The surface this binder covers on xyloglucan-specific endo-β-1,4-glucanase A is made of β-strands and loops, with aromatic side chains set among acidic groups and threonines. The binder, a 67-residue miniprotein, meets it mainly through its first helix, helped by its fourth strand and tail. All structures and binding outcomes here are computed predictions, not measurements.

Target sequence: MKLSLLSLATLASAASLQRRSDFCGQWDTATAGDFTLYNDLWGESAGTGSQCTGVDSYSGDTIAWHTSWSWSGGSSSVKSYVNAALTFTPTQLNCISSIPTTWKWSYSGSSIVADVAYDTFLAETASGSSKYEIMVWLAALGGAGPISSTGSTIATPTIAGVNWKLYSGPNGDTTVYSFVADSTTESFSGDLNDFFTYLVDNEGVSDELYLTTLEAGTEPFTGSNAKLTVSEYSISIE

Starting binder: MDLIIRVYDRDGTLLVEEEFDVPFNEDNEKQKFQFIQRKFMFYLREFGRDITVEVELPDGTIIRIRR

Co-folded model of the target and the binder:
Amino acid sequence: MKLSLLSLATLASAASLQRRSDFCGQWDTATAGDFTLYNDLWGESAGTGSQCTGVDSYSGDTIAWHTSWSWSGGSSSVKSYVNAALTFTPTQLNCISSIPTTWKWSYSGSSIVADVAYDTFLAETASGSSKYEIMVWLAALGGAGPISSTGSTIATPTIAGVNWKLYSGPNGDTTVYSFVADSTTESFSGDLNDFFTYLVDNEGVSDELYLTTLEAGTEPFTGSNAKLTVSEYSISIE
Amino acid sequence: MDLIIRVYDRDGTLLVEEEFDVPFNEDNEKQKFQFIQRKFMFYLREFGRDITVEVELPDGTIIRIRR
Repeated sequence: MKLSLLSLATLASAASLQRRSDFCGQWDTATAGDFTLYNDLWGESAGTGSQCTGVDSYSGDTIAWHTSWSWSGGSSSVKSYVNAALTFTPTQLNCISSIPTTWKWSYSGSSIVADVAYDTFLAETASGSSKYEIMVWLAALGGAGPISSTGSTIATPTIAGVNWKLYSGPNGDTTVYSFVADSTTESFSGDLNDFFTYLVDNEGVSDELYLTTLEAGTEPFTGSNAKLTVSEYSISIE
Repeated sequence: MDLIIRVYDRDGTLLVEEEFDVPFNEDNEKQKFQFIQRKFMFYLREFGRDITVEVELPDGTIIRIRR
């Protein structure tokens, strides 16, 4: 709680007025603006290490944040998906006009195997379990690869001015589609809805499904003294 | 699996208790986490205030998430 409050600084001059303590627990969160940051160390038992995350600043639908980690072991297993999740009412795809987004980030560290990706989920009801997981990978560092039934792309679309390789594969009862940028994309702007429209038009995804989750973050596999810095992430559903 | 989700306000008042039969197994940790996070986000939006969400797993484990 407290503490030290607070300075006399005005809101405008205080883009970094408040520092938040980094959080390191498997289920720890922090709420900032329209976002909840989740440490989300869902796969930590597959390896050894730690990950700590913190908010740097936020204003409305825009957030800056970071996550610092080291993970060893379990080289084929994801250790976490630390992410900024947008808070919104689950909405059917056919009721969405656009999802404008900007994401600027950088990664430092040694021997990093990780993705930097949006992760979204579609379900048959607003509160139900997921039918599809749709990922958009801005980076596949160190040979990270998405879930794929065949190991090969199923399509190579151009969306938002970027060339993607599309992969699909099951994870339990959920079908995963992953658009992987051909080149690491450290500054992305576009309409995220274009990926859903592509799948509706080309892969038989129903536009009556609900978008229930919209997250942006990183899935580390292994690496030493790694740090993702998100200097700007904005997103809204129109 | 059967998950029991309980939502409490900051005074400890039980706001919601609901059971879910979800199609996860022991190897679907990612899907389990994502489901729990979506429920936390849903209730945070519904109540608009500080809450604690407790998820009871079939083995009796209690996961507690709060703002």

Each mutation is made in the binder and judged against the working design, the best so far, which begins as the starting sequence.

## Design 1: Arg67→Pro

Arg67→Pro, at the binder's tail, gives a predicted loss. The arginine rests against the target's Thr31, and proline is shorter, uncharged and more rigid. The variant cannot be placed reliably, so the cause is uncertain.

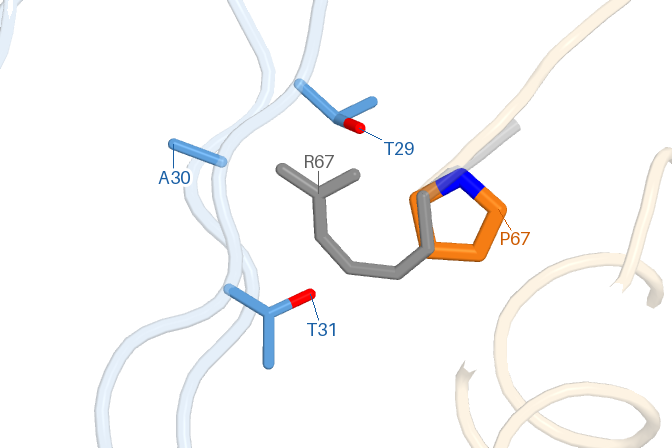
Arg67→Pro overlaid on the earlier pose near Thr29 and Thr31, with the old side chain gray, the new one orange and target residues blue. Each close-up shows one of several predicted models, with close polar atoms joined by dashes; the description keeps to bonds found in a majority of the models.

## Design 2: Phe40→His

A large predicted gain follows Phe40→His in the helix. Phenylalanine only leans on the target's Tyr38; histidine keeps that contact and adds a hydrogen bond, which probably explains its advantage. Binder residues Phe33, Met41 and Leu44 also gain contacts, while Lys30 and Gln31 give up polar ones. This becomes the working design.

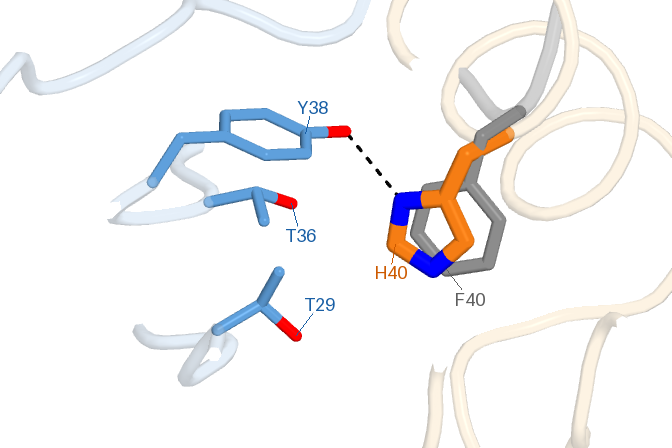
Phe40→His beside the target's Thr29, Thr36 and Tyr38.

## Design 3: Ile65→Leu

Ile65→Leu, in the fourth strand, leaves predicted binding essentially unchanged. Both isomers graze the target's Trp27 and Thr29, and leucine also brushes Tyr38. Such light contact apparently discriminates little between them, and isoleucine stays.

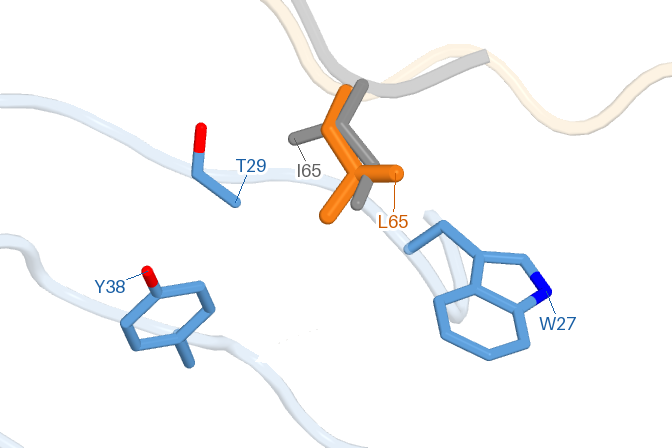
Ile65→Leu near the target's Trp27, Thr29 and Tyr38.

## Design 4: Gln37→Ser

Shortening a helix side chain with Gln37→Ser brings a predicted loss. Glutamine lies against the target's Tyr38 and Asp40 and hydrogen-bonds to the latter. Serine stays by Tyr38, with a backbone hydrogen bond, but seems too short to reach the aspartate.

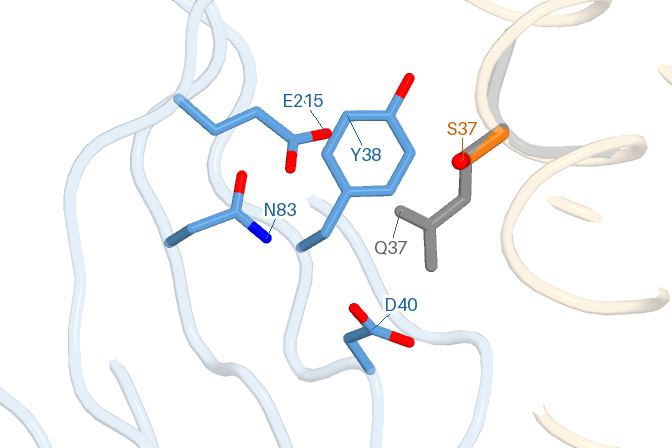
Gln37→Ser with the target's Tyr38 and Asp40.

## Design 5: Phe33→Tyr

Phe33→Tyr, also in the helix, produces a large predicted loss. Phenylalanine nestles among the target's Gln26, Trp27, Leu41 and Trp42, whereas tyrosine retains only the tryptophans. The added hydroxyl may keep the ring from seating fully.

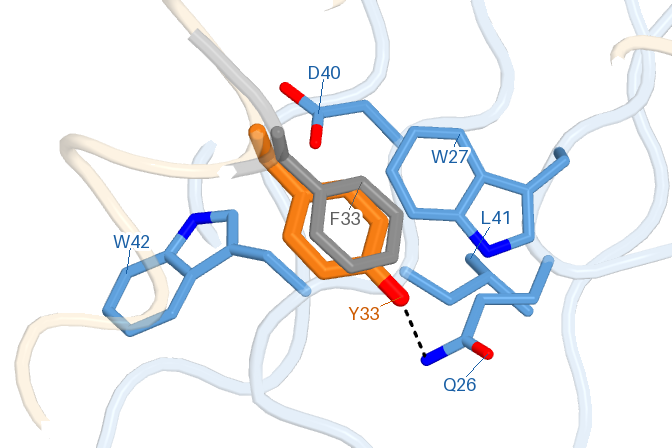
Phe33→Tyr among the target's Gln26, Trp27, Leu41 and Trp42.

## Design 6: Gln37→Leu

With Gln37→Leu the predicted loss is large. Leucine still touches the target's Tyr38 and Asp40 and adds Trp27, but cannot hydrogen-bond to the aspartate. A nonpolar group beside a carboxylate is plausibly costly, even though new polar contacts appear elsewhere.

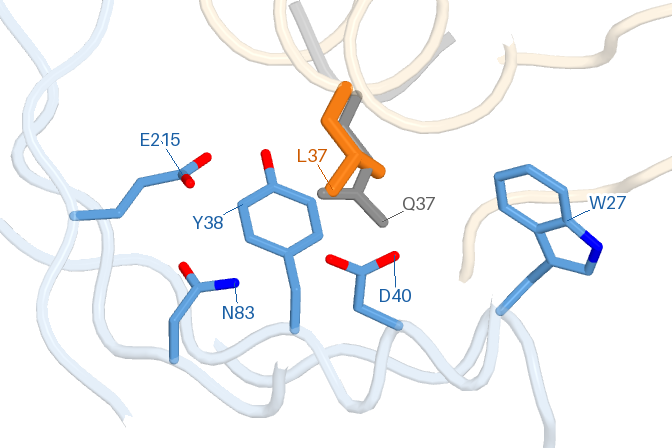
Gln37→Leu beside the target's Trp27, Tyr38 and Asp40.

## Design 7: Lys30→Trp

Lys30→Trp leads to a large predicted loss. This helix lysine lies along the target's Trp42 and forms a salt bridge with Glu133. The binder now adopts a different pose, with the tryptophan against the target's Ser76, Ala144, Gly145 and Phe221. A bulky, neutral ring seems unable to replace the charge at the original site.

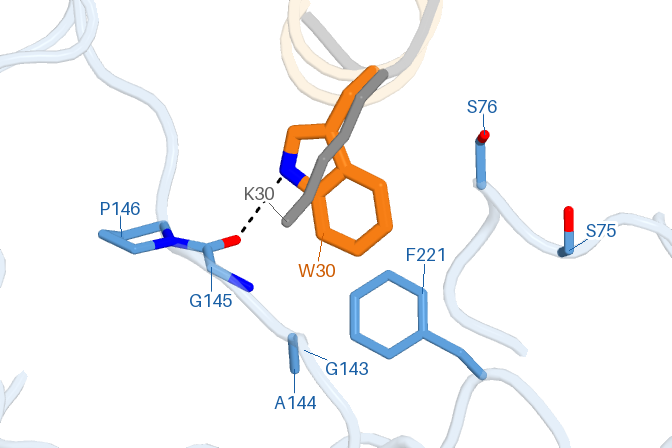
Lys30→Trp near the target's Ser76, Ala144, Gly145 and Phe221, with the old binder overlaid on the new pose.

## Design 8: Phe33→Trp

Enlarging the ring through Phe33→Trp causes a large predicted loss. No dependable pose emerges, so the new contacts are unknown. The indole may be too big for the space beside the target's Trp27 and Trp42.

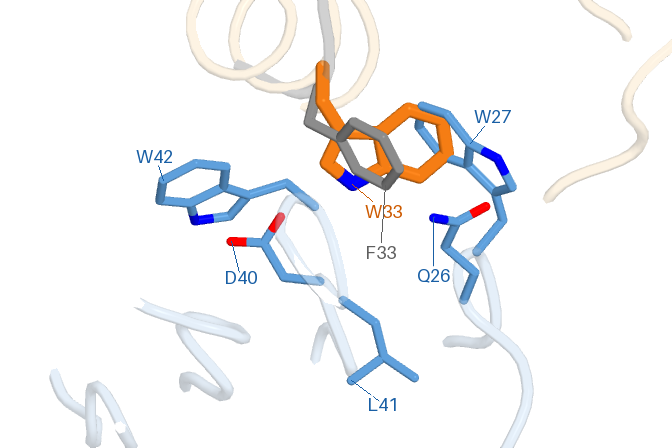
Phe33→Trp overlaid on the earlier pose, among the target's Gln26, Trp27, Leu41 and Trp42.

## Design 9: Arg49→Pro

The loop mutation Arg49→Pro gives a large predicted loss. Arginine touches the target's Thr31 and hydrogen-bonds to the backbone of Gly33. Proline has no donor and could also distort the loop, but the variant's placement is too uncertain to separate these explanations.

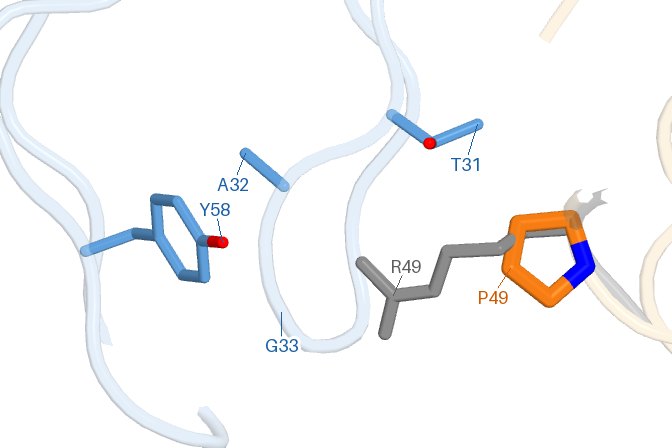
Arg49→Pro overlaid on the earlier pose, near the target's Thr31 and Gly33.

## Design 10: His40→Met

His40→Met results in a large predicted loss, with no reliable pose. Methionine offers neither a ring nor histidine's hydrogen bond to the target's Tyr38. Together with the phenylalanine comparison, this suggests that hydrophobic contact alone serves the position less well.

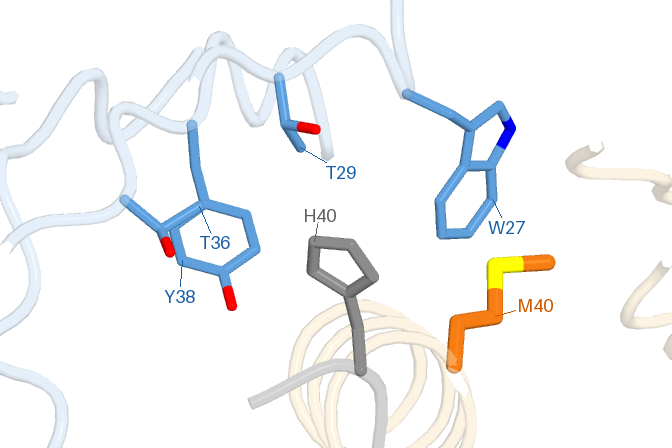
His40→Met with the target's Trp27, Thr36 and Tyr38.

## Design 11: Gln34→Ser

A large predicted loss accompanies Gln34→Ser in the helix. Glutamine reaches the target's Phe121. Serine is shorter and less favorable in helices, and either could matter, though no trustworthy pose is available to tell.

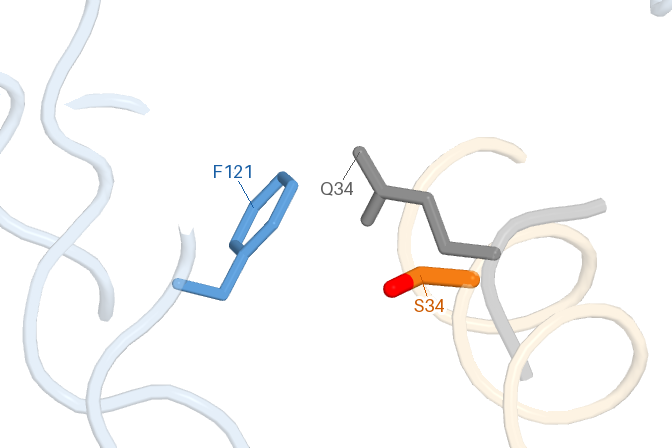
Gln34→Ser overlaid on the earlier pose, beside the target's Phe121.

## Design 12: Phe33→Gln

Phe33→Gln makes no appreciable difference to predicted binding. Glutamine keeps contact with the target's Trp27 and Trp42, trades Leu41 for Asp40 and hydrogen-bonds to Gln26. That bond, with others gained by the binder's Arg49 and Arg66, may offset the missing ring. The working design keeps phenylalanine.

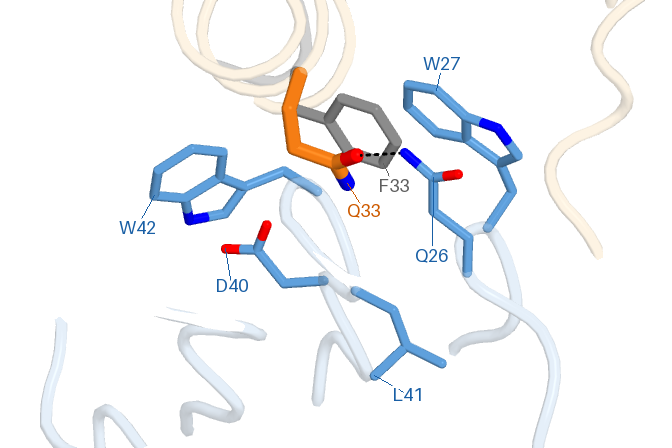
Phe33→Gln among the target's Gln26, Trp27, Asp40 and Trp42.

## Design 13: Ile65→Pro

For Ile65→Pro, the outcome is a large predicted loss. Proline only skims the target's Trp27, the binder shifts, and its Gln37, Leu44 and Arg45 lose contacts. Since leucine is tolerated here, the likely cause is disruption of the strand by a residue lacking a backbone NH.

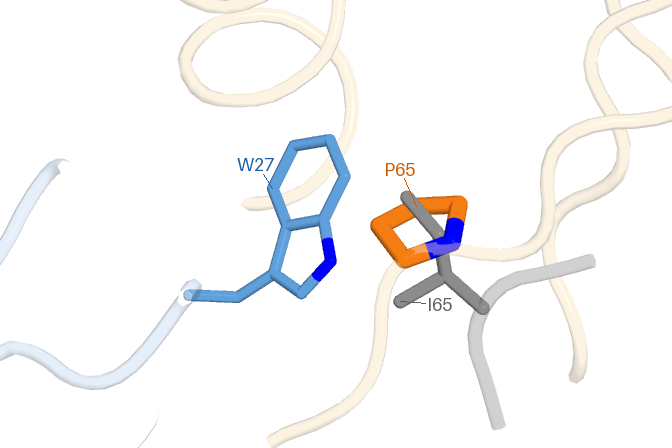
Ile65→Pro near the target's Trp27, with the old binder overlaid on the new pose.

## Design 14: Lys30→Arg

Lys30→Arg yields a predicted gain. Arginine preserves the contact with the target's Trp42, while the salt bridge moves from Glu133 to Asp119. Its broad guanidinium group may suit this acidic, aromatic corner better. The mutation joins the working design, although the binder's Gln37 and Arg49 lose hydrogen bonds.

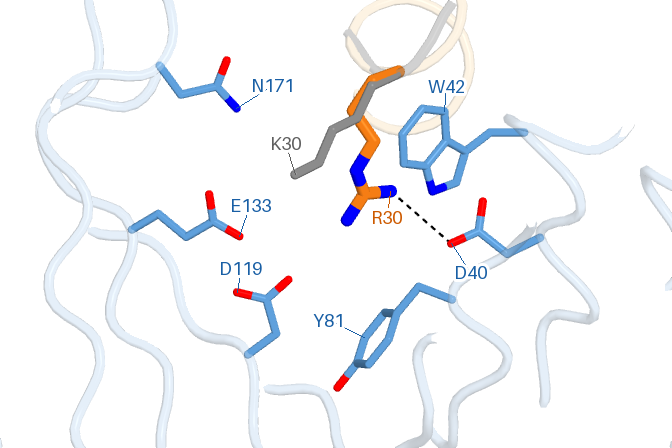
Lys30→Arg with the target's Trp42, Asp119 and Glu133.

## Design 15: Phe33→Met

Phe33→Met incurs a large predicted loss. Methionine still meets the target's Gln26, Trp27 and Trp42 and exchanges Leu41 for Asp40, so the contacts alone explain little. Possibly it suffers from having neither phenylalanine's flat ring nor glutamine's hydrogen bond.

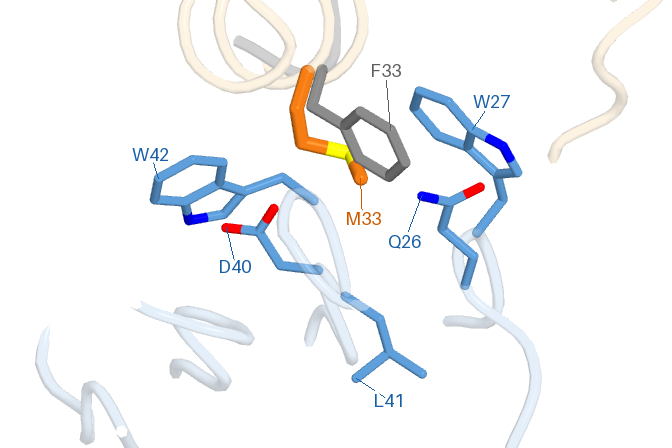
Phe33→Met among the target's Gln26, Trp27, Asp40 and Trp42.

## Design 16: Met41→Asn, Ile65→Leu, Arg67→Pro

Together, Met41→Asn, Ile65→Leu and Arg67→Pro give a predicted gain. In the helix, methionine's contact with the target's Tyr38 gives way to an asparagine hydrogen bond with Thr87. Leu65 only brushes the target, and neither residue at position 67 engages it steadily. The binder's Gln37 regains its bond to the target's Asp40, while Gln34 leaves Phe121.

The asparagine is a plausible contributor, since in earlier backgrounds Leu65 was neutral and Pro67 a predicted loss, but no design isolates it. All three are carried forward.

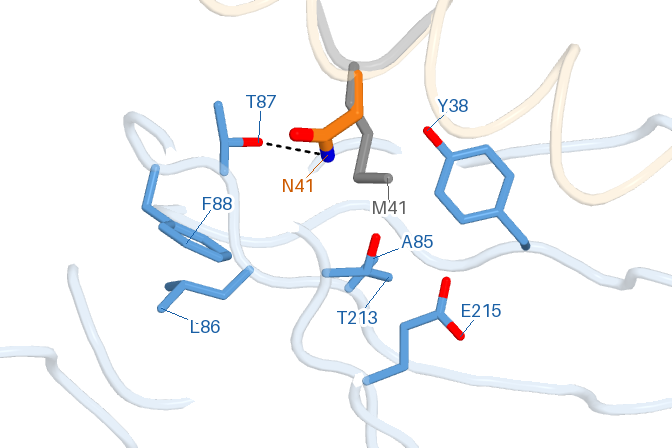
Met41→Asn near the target's Tyr38 and Thr87.

## Design 17: Lys32→Met

Lys32→Met, in the helix, brings a large predicted loss. Lysine merely grazes the target's Trp27, and methionine makes no lasting contact, which hardly accounts for the result. The effect may be indirect: among other rearrangements, the binder's Phe33, Gln37 and Arg38 lose interactions with the target's Leu41, Asp40 and Thr213, respectively.

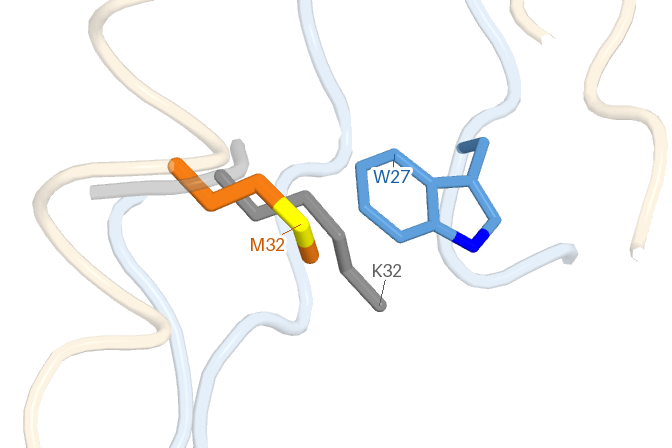
Lys32→Met near the target's Trp27.

## Design 18: Phe33→Met

In the updated working design, Phe33→Met again gives a large predicted loss, this time without a credible pose. The repeat suggests that a flexible nonpolar chain substitutes poorly for the ring between the target's tryptophans.

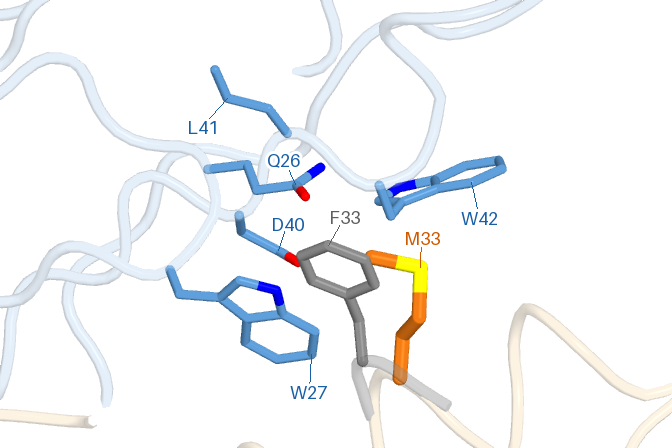
Phe33→Met overlaid on the earlier pose, among the target's Gln26, Trp27, Leu41 and Trp42.

## The resulting binder

Design 16 is the best overall, with a confidently modelled interface and a large predicted gain over the start. It carries Lys30→Arg, Phe40→His, Met41→Asn, Ile65→Leu and Arg67→Pro.

Final sequence: MDLIIRVYDRDGTLLVEEEFDVPFNEDNERQKFQFIQRKHNFYLREFGRDITVEVELPDGTIIRLRP

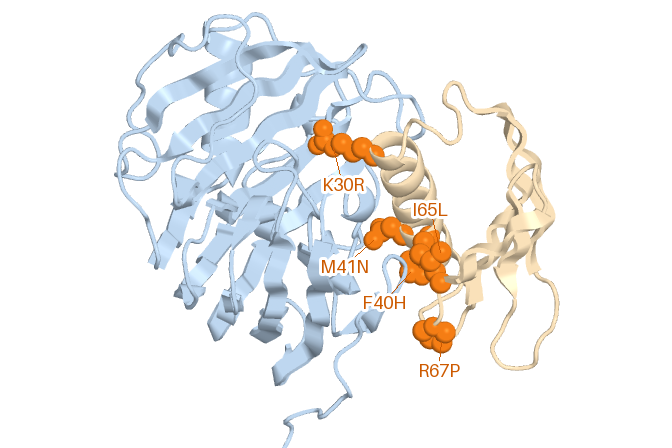
The final complex, with the target pale blue, the binder pale orange and the mutated side chains as orange spheres.

## What this target wants

The predictions favor a helix that combines close aromatic contact with well-placed polar groups. At binder position 30 they prefer arginine, which in the final model lies on the target's Trp42 and bridges Asp119 and Glu133. Position 33 suits phenylalanine beside the target's Trp27 and Trp42, with glutamine a comparable alternative. Position 37 favors glutamine, long and polar enough to engage the target's Asp40, and position 40 favors histidine, which both touches and hydrogen-bonds to Tyr38.

Asn41, facing the target's Thr87, is supported only in combination. The binder's Arg38 and Arg45 extend the interface but were never varied. Lys32, Gln34 and Arg49 appear worth keeping, on the evidence of one substitution each.

The predictions disfavor tryptophan at 30; tyrosine, tryptophan or methionine at 33; serine or leucine at 37; purely nonpolar side chains at 40; and proline at 49 or within the strand at 65.